The target was a SnoaL-like domain-containing protein from the fungal Hyaloscypha hepaticicola/Rhizoscyphus ericae species complex, and the sequence used may be one domain of it. Its site was a surface formed mainly by helices and the loops around them, faced by a 66-residue minibinder. All structures and binding effects described here came from prediction, and none was measured at the bench.

Target sequence: MASANSQTLEAMWEYLSTLNSSSPDSAIHTYTQFFTPTATADLSGMNQPPATSHDTLAAALKALLTYYGHLERKVIAHVEGEEGSVVNAMENRLLIAGEVVEGFKECEVVRFEEGKIKEYLLYCDPAPILAVFAKKAGANT

Starting binder: MSSDGDDDDPEIDVLDKRVDGDDTIFLLRITAGDNETWFLLIENDDTGKLSMRWLTEDEAKEYLAQ

Modelled complex:
Amino acid sequence: MASANSQTLEAMWEYLSTLNSSSPDSAIHTYTQFFTPTATADLSGMNQPPATSHDTLAAALKALLTYYGHLERKVIAHVEGEEGSVVNAMENRLLIAGEVVEGFKECEVVRFEEGKIKEYLLYCDPAPILAVFAKKAGANT
Amino acid sequence: MSSDGDDDDPEIDVLDKRVDGDDTIFLLRITAGDNETWFLLIENDDTGKLSMRWLTEDEAKEYLAQ
């Protein structure tokens, strides 16, 4: 039986899969409701500054959706830790600038407060994503 | 592959390309619908390693002014 925190995280990912570059600002704002008002979201593998508020999280998501779509989540390993924390190792299927990236490896470390995400850390090697950008940018090199 | 030529398909524009030492640095702008985002895509010419750095619109303008 999945914990309530793990179910919240699953719901967040399912909601993310419905978003794209045409999503209205209200849909972006709805995404932020999975997080506490002071939550941090740190995508360290993507070399981005962490988001530290609902406003910055919404802006970061909107920028991400310019090129990113989440197609399929595959959890390879699941660990529940102290204070309801969740760690998932994943191999995800992404849509990056119109190209499918299969088996994209990422690990999320998530801490919760009162049923909402308080801290979201994402570790990945961005190389497969960057290769798509290089291909599209380097058609002339 | 079945595609209907969706108008919301992301476009990637190479706004600048320059060499800095062993790196080739591309300034990219990605647009889809009303959304825009900018970043540097950095390729080390010796290793082929890729990295990226997100830029704000103002940072991209400052970069281009150099």

On the target, one helical stretch presented L130, F133, A134, K136 and A137, and another presented K62, A63, T66 and Y67. Nearby loops supplied S21, M46, N47, Q48, A97 and G98. The binder laid four strands across this surface, with I12, I30, F39, L41 and L50 against the first stretch, N35 and T37 against the second, and M52 and W54 by the target's M46 loop. Each round mutated the reference, meaning the best design so far, and was judged against it. All mutations were in the binder.

Round 1 made D46→K/M52→N, which outperformed the starting design in silico. Binder position 46, in a loop, had no lasting contact with the target in either form. On strand 4, M52 had rested against the target's M46 and L130, with a backbone hydrogen bond to N47. Asparagine kept the L130 contact and that bond, and added a hydrogen bond to the target's M46 backbone, as did the binder's W54. A small amide is well suited to an exposed loop backbone, which may explain the gain, although the two mutations were not separated. Both entered the reference.

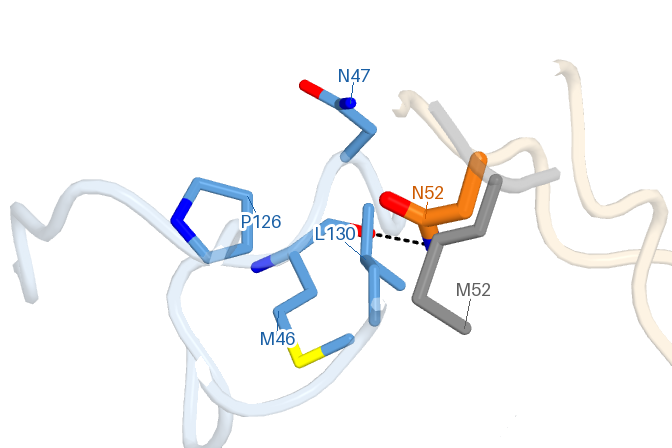
M52→N beside target M46, N47, P126 and L130, with the old side chain gray, the new one orange and target residues blue. In every panel, a dashed line is a polar contact in that particular model; some don't hold up in repeat predictions, and the text doesn't count them.

Round 2 tried T37→L/L41→W and underperformed the reference in silico by a wide margin. The variant could not be placed reliably on the target. Both positions lay on strand 3, where T37 had touched the target's T66 and L41 had nestled among its L130, F133 and A134. Both replacements were larger, so crowding was a plausible cause, though either could have been responsible.

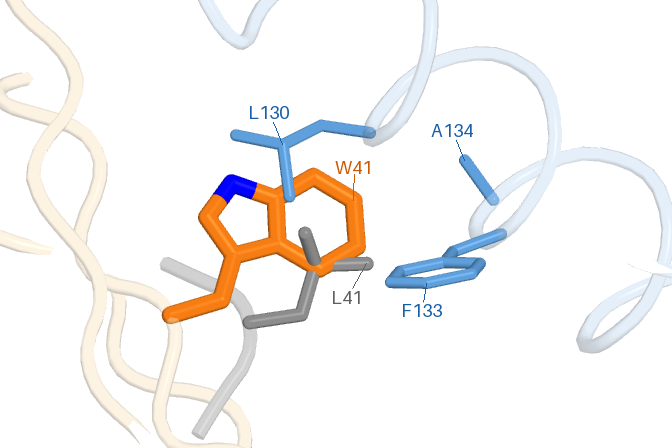
L41→W with target L130, F133 and A134.

In round 3, P10→W/W54→Q underperformed badly in silico, again leaving the binding mode uncertain. The binder's loop residue P10 had leaned on the target's A97, while W54 on strand 4 had covered the target's M46, Q48 and Y67. Glutamine offers much less nonpolar surface than tryptophan, and replacing proline loosens a loop. Either could have unsettled the complex.

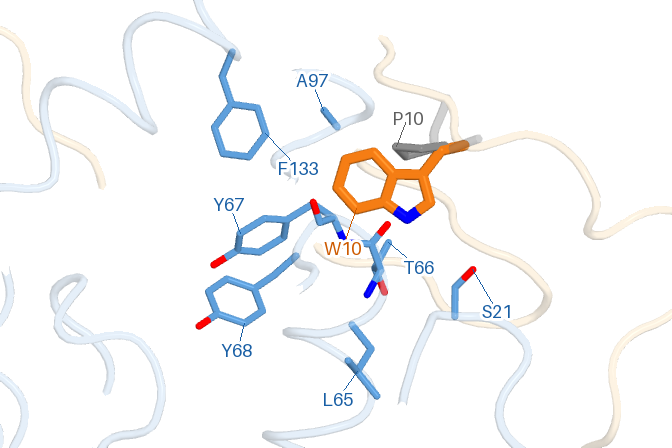
P10→W, with the variant laid onto the earlier design's pose, near target S21, T66, Y67, A97 and F133.

Round 4 paired L28→A/W54→H, and the result was another severe underperformance in silico, with no dependable placement. L28, on strand 2, had only grazed the target's F133 and A137, whereas W54 had been closely engaged. Histidine is aromatic but smaller and more polar, so suspicion fell on position 54. Shortening L28 could also have weakened the binder's own sheet.

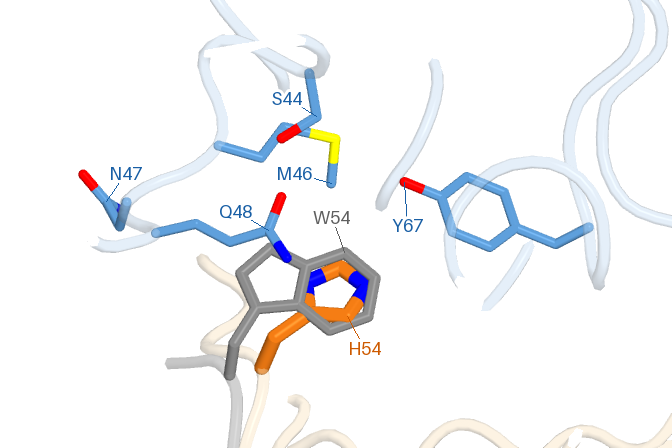
W54→H, with the variant laid onto the earlier design's pose, among target S44, M46, N47, Q48 and Y67.

With M1→I/L41→A, round 5 greatly underperformed in silico and gave no trustworthy complex. The binder's M1 had made no regular contact, which left L41 as the likelier cause. Alanine would hardly reach the target's L130, F133 and A134. Read alongside round 2, this suggested that the patch needed a side chain of about leucine's size.

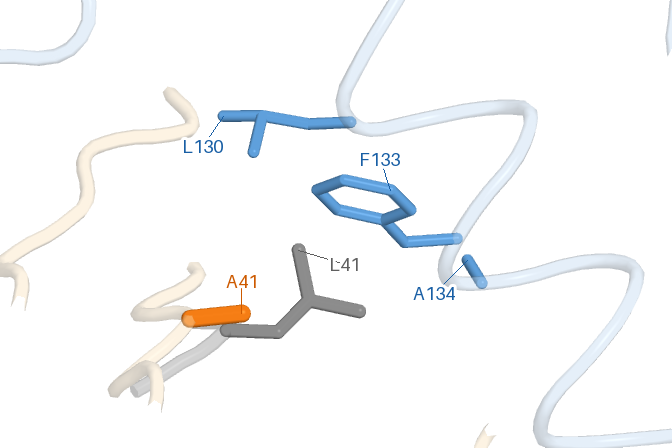
L41→A with target L130, F133 and A134.

Round 6 combined N35→D/E36→I/T37→Y/N52→M and heavily underperformed the reference in silico. On strand 3, N35 had hydrogen-bonded to the backbone at the target's S21 and K62, and aspartate exchanged those bonds for a salt bridge with K62. I36 lost a faint contact with the target's T66, while Y37 lay against A63 and T66. Restoring methionine at 52 brought nonpolar contact with the target's M46 and F133, but the hydrogen bonds from that position and W54 to the M46 loop disappeared. The lost bonds may have outweighed the new contacts, but no single mutation could be blamed.

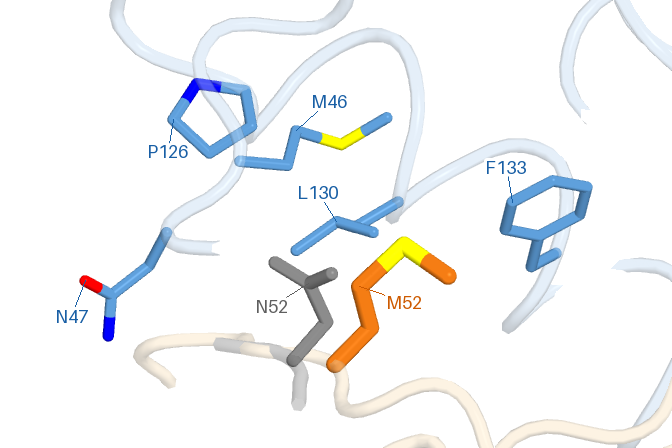
N52→M beside target M46, N47, P126, L130 and F133.

Round 7, A32→G/E36→A, performed on a par with the reference in silico. A32 on strand 2 had touched the target's T66, and glycine merely skimmed it and S21. Position 36 stayed marginal. The binder also lost N35's bond to the target's S21 and T37's contact with T66, so these seemed dispensable. Neither mutation was kept.

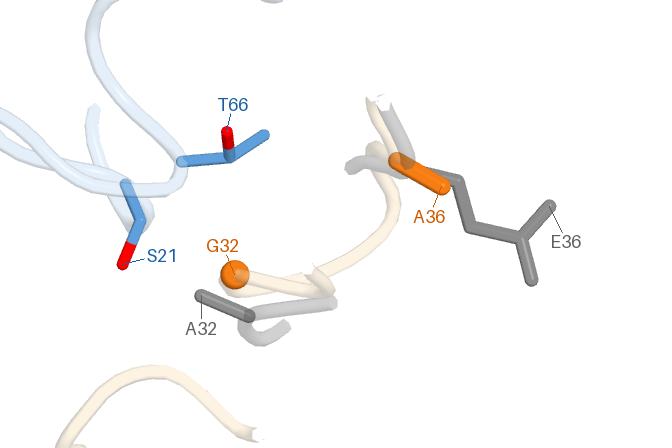
A32→G/E36→A near target S21 and T66.

Round 8 introduced D9→E/A32→K/T37→V/W54→F, which outperformed the reference in silico. The binder's D9 had made no stable contact, but the longer glutamate reached the target's G98 and formed a salt bridge with K136. K32 left the target's T66 and hydrogen-bonded to S21. Valine, shaped like threonine but nonpolar and comfortable in a strand, met the target's A63 and Y67. F54 stayed against the target's M46 and Q48 without tryptophan's hydrogen bond or its Y67 contact, and the binder's I30 drew away from T66 and Y67. The new polar pairings plausibly helped, but credit belonged to the set, and all four were carried forward.

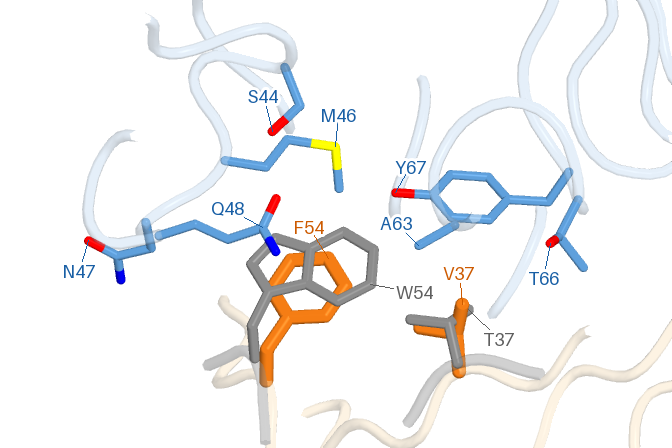
W54→F/T37→V with target S44, M46, N47, Q48, A63, T66 and Y67.

In round 9, S3→A/F39→M outperformed that new reference in silico. A3, near the binder's N-terminus, just brushed the target's N20. On strand 3, F39 had by then been touching the target's L130 and F133, and methionine retained only F133. Elsewhere, the binder's M1 reached the target's L71, and its V14 and F26 reached T141. A flexible methionine may have let the sheet settle differently, although the local contacts did not explain the gain. N52 lost its bond to the target's M46 backbone, so that bond was apparently not essential. Both mutations joined the reference.

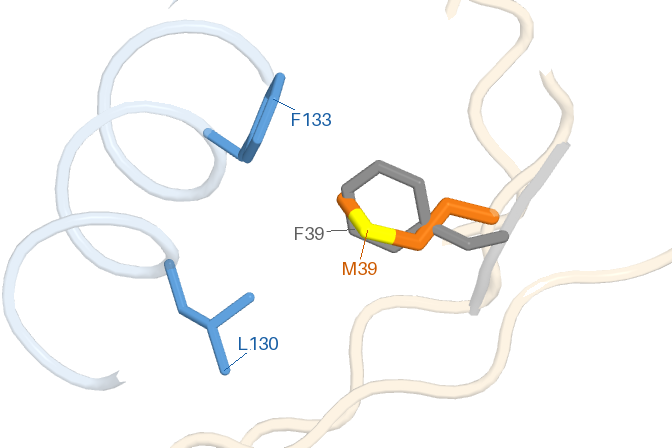
F39→M with target L130 and F133.

Round 10 tested A3→L/E9→M and matched the reference in silico. L3 gained contact with the target's L71, while M9 gave up the salt bridge to K136 and only hovered by A97, G98 and K136. Either the effects cancelled or neither loop position mattered much. The reference stood.

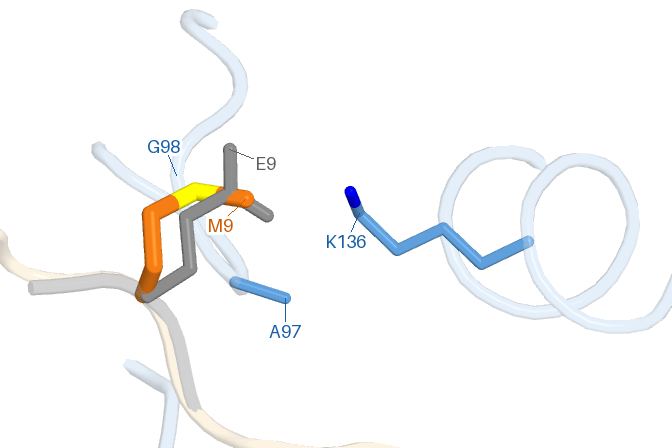
E9→M near target A97, G98 and K136.

Round 11 made V37→A/L41→H, and the design sharply underperformed in silico. Alanine at 37 kept the target's A63 but lost T66. Histidine at 41 kept the target's F133 and A134 but lost L130, and it set a polar ring on a nonpolar patch. New contacts from the binder's I30 and K32 to the target's Y67 and T66 did not compensate. Large, small and polar replacements for L41 had now all accompanied steep declines, though always with a second mutation.

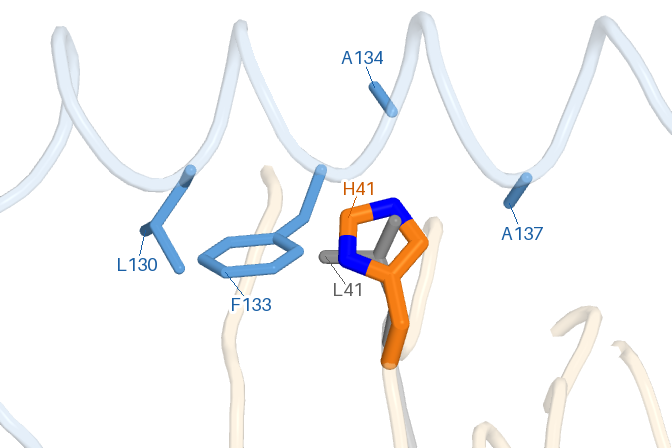
L41→H with target L130, F133, A134 and A137.

M1→Y/E9→N/I12→V/K17→H, in round 12, left performance in silico essentially unchanged and was not retained. Y1 moved from the target's L71 to G69 and H70, and N9 kept G98 without the K136 salt bridge. On strand 1, V12 preserved isoleucine's contacts with the target's F133 and K136 and its backbone bond to N140, while H17 remained at the fringe by T141. The salt bridge again looked optional, and a smaller branched residue seemed adequate at 12.

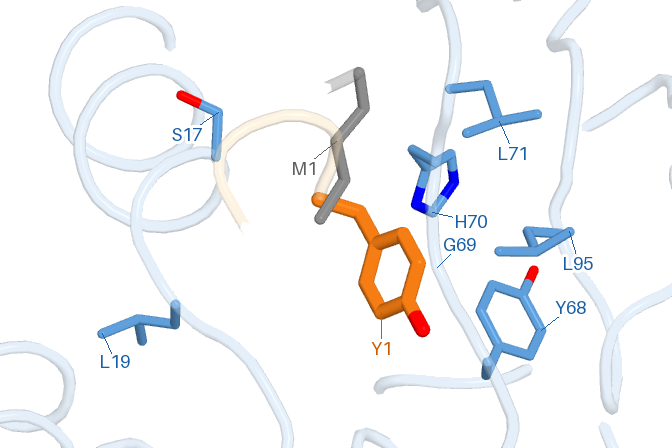
M1→Y, with the old binder laid onto the new pose, near target S17, L19, Y68, G69, H70 and L71.

Round 13 brought S51→M/F54→M and came out level in silico. Binder position 51 only grazed the target's L130 either way. M54 held the target's M46 and Q48 but not Y67, which F54 had reached in this reference. The binder's V37 picked up Y67, and N52 regained its bond to the M46 loop. Position 54 thus seemed to need nonpolar bulk more than a ring. The reference was unchanged.

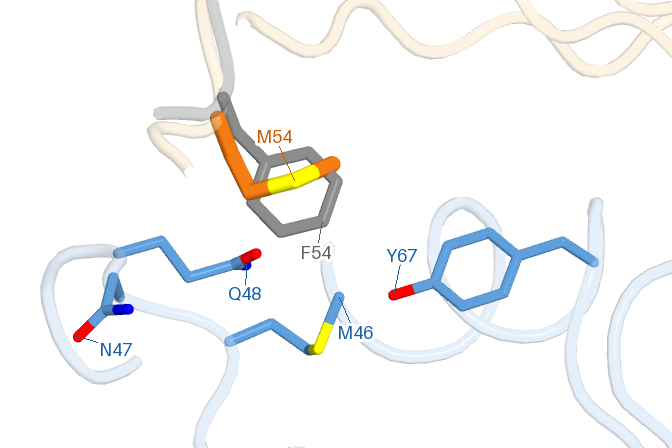
F54→M with target M46, N47, Q48 and Y67.

In round 14, E36→S/N52→D neither outperformed nor underperformed in silico. Serine dropped a slight contact with the target's T66. Aspartate, close to asparagine in shape, kept the target's L130 and made a backbone hydrogen bond to N47. A short polar residue at 52 appeared acceptable even when charged, but the pair was not adopted.

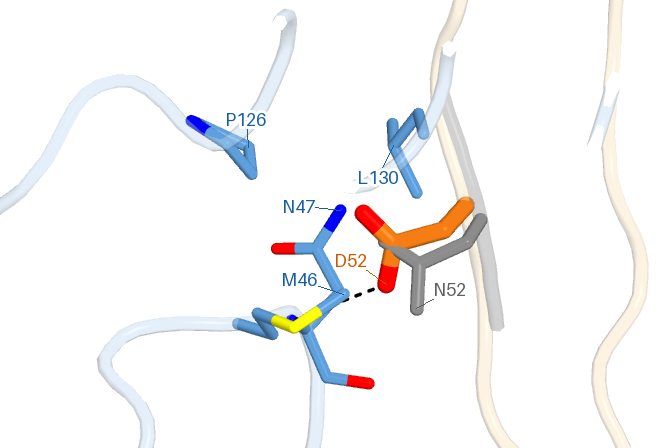
N52→D beside target M46, N47, P126 and L130.

Round 15 applied I12→L/I30→E/N52→I/F54→Y, a set that underperformed in silico by a large margin. L12 kept its side-chain contacts but lost the backbone bond to the target's N140. On strand 2, I30 had rested on the target's F133, and glutamate turned instead to T66 and Y67. I52 added contact with the target's F133, and Y54 hydrogen-bonded to Y67, but the binder's contacts with L71 and T141 vanished. Putting a charge beside a nonpolar patch at position 30 was a plausible cost, though it was not isolated.

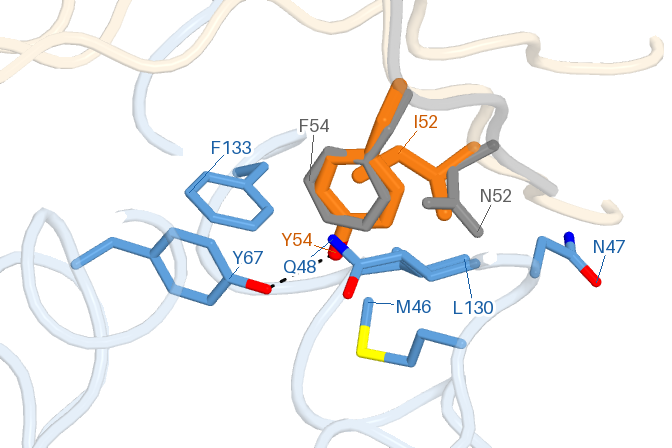
F54→Y/N52→I with target M46, N47, Q48, Y67, L130 and F133.

Round 16 made L28→Y/N35→K and underperformed the reference in silico. Y28 added the target's A137 to its F133 contact. K35 traded asparagine's bond to the target's K62 backbone for bonds at S21 and S23, and also reached L65. Meanwhile the binder's D34 paired with the target's K62 but came near the like-charged D25, and the binder's M1 and F26 lost their target contacts. Local gains may have been paid for by a shift across the interface.

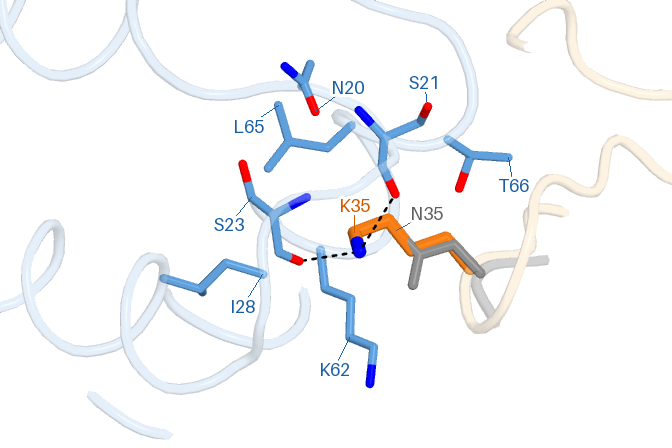
N35→K among target N20, S21, S23, I28, K62, L65 and T66.

The best design overall was the one from round 9, carrying S3→A/D9→E/A32→K/T37→V/F39→M/D46→K/M52→N/W54→F. It outperformed the starting design in silico by a wide margin, and its interface was predicted with confidence.

Final binder: MSADGDDDEPEIDVLDKRVDGDDTIFLLRITKGDNEVWMLLIENDKTGKLSNRFLTEDEAKEYLAQ

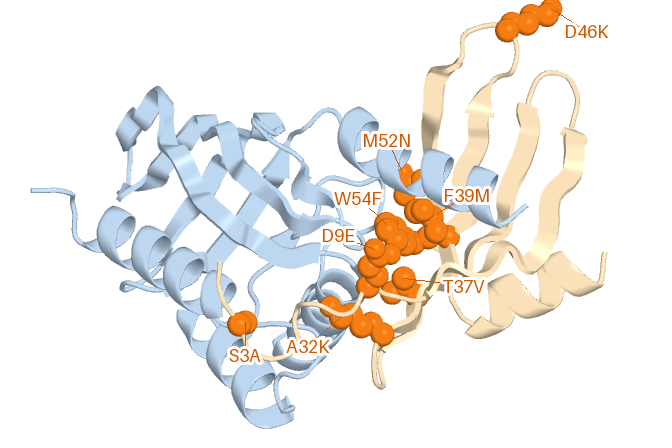
The final complex, with the target pale blue, the binder pale orange and side chains that differ from the start as orange spheres.

Taken together, the predictions favored a nonpolar binder face over the target's L130, F133 and A134. Leucine at 41 appeared central, supported by L28, I30, M39, L50 and isoleucine or valine at 12. Against the target's M46 and Q48, they favored a sizeable hydrophobic residue at 54, with phenylalanine, methionine and tryptophan all workable, and a short polar asparagine or aspartate at 52. Along the target's K62 to Y67 stretch, they favored asparagine at 35 and a compact branched residue at 37. Binder positions 1, 3, 9, 17, 36 and 51 looked permissive.

The predictions disfavored designs that replaced L41, put glutamine, histidine or tyrosine at 54, charged position 30 or 35, or made position 37 much larger or smaller. Because every round changed several residues, these cautions applied most firmly to the combinations tested.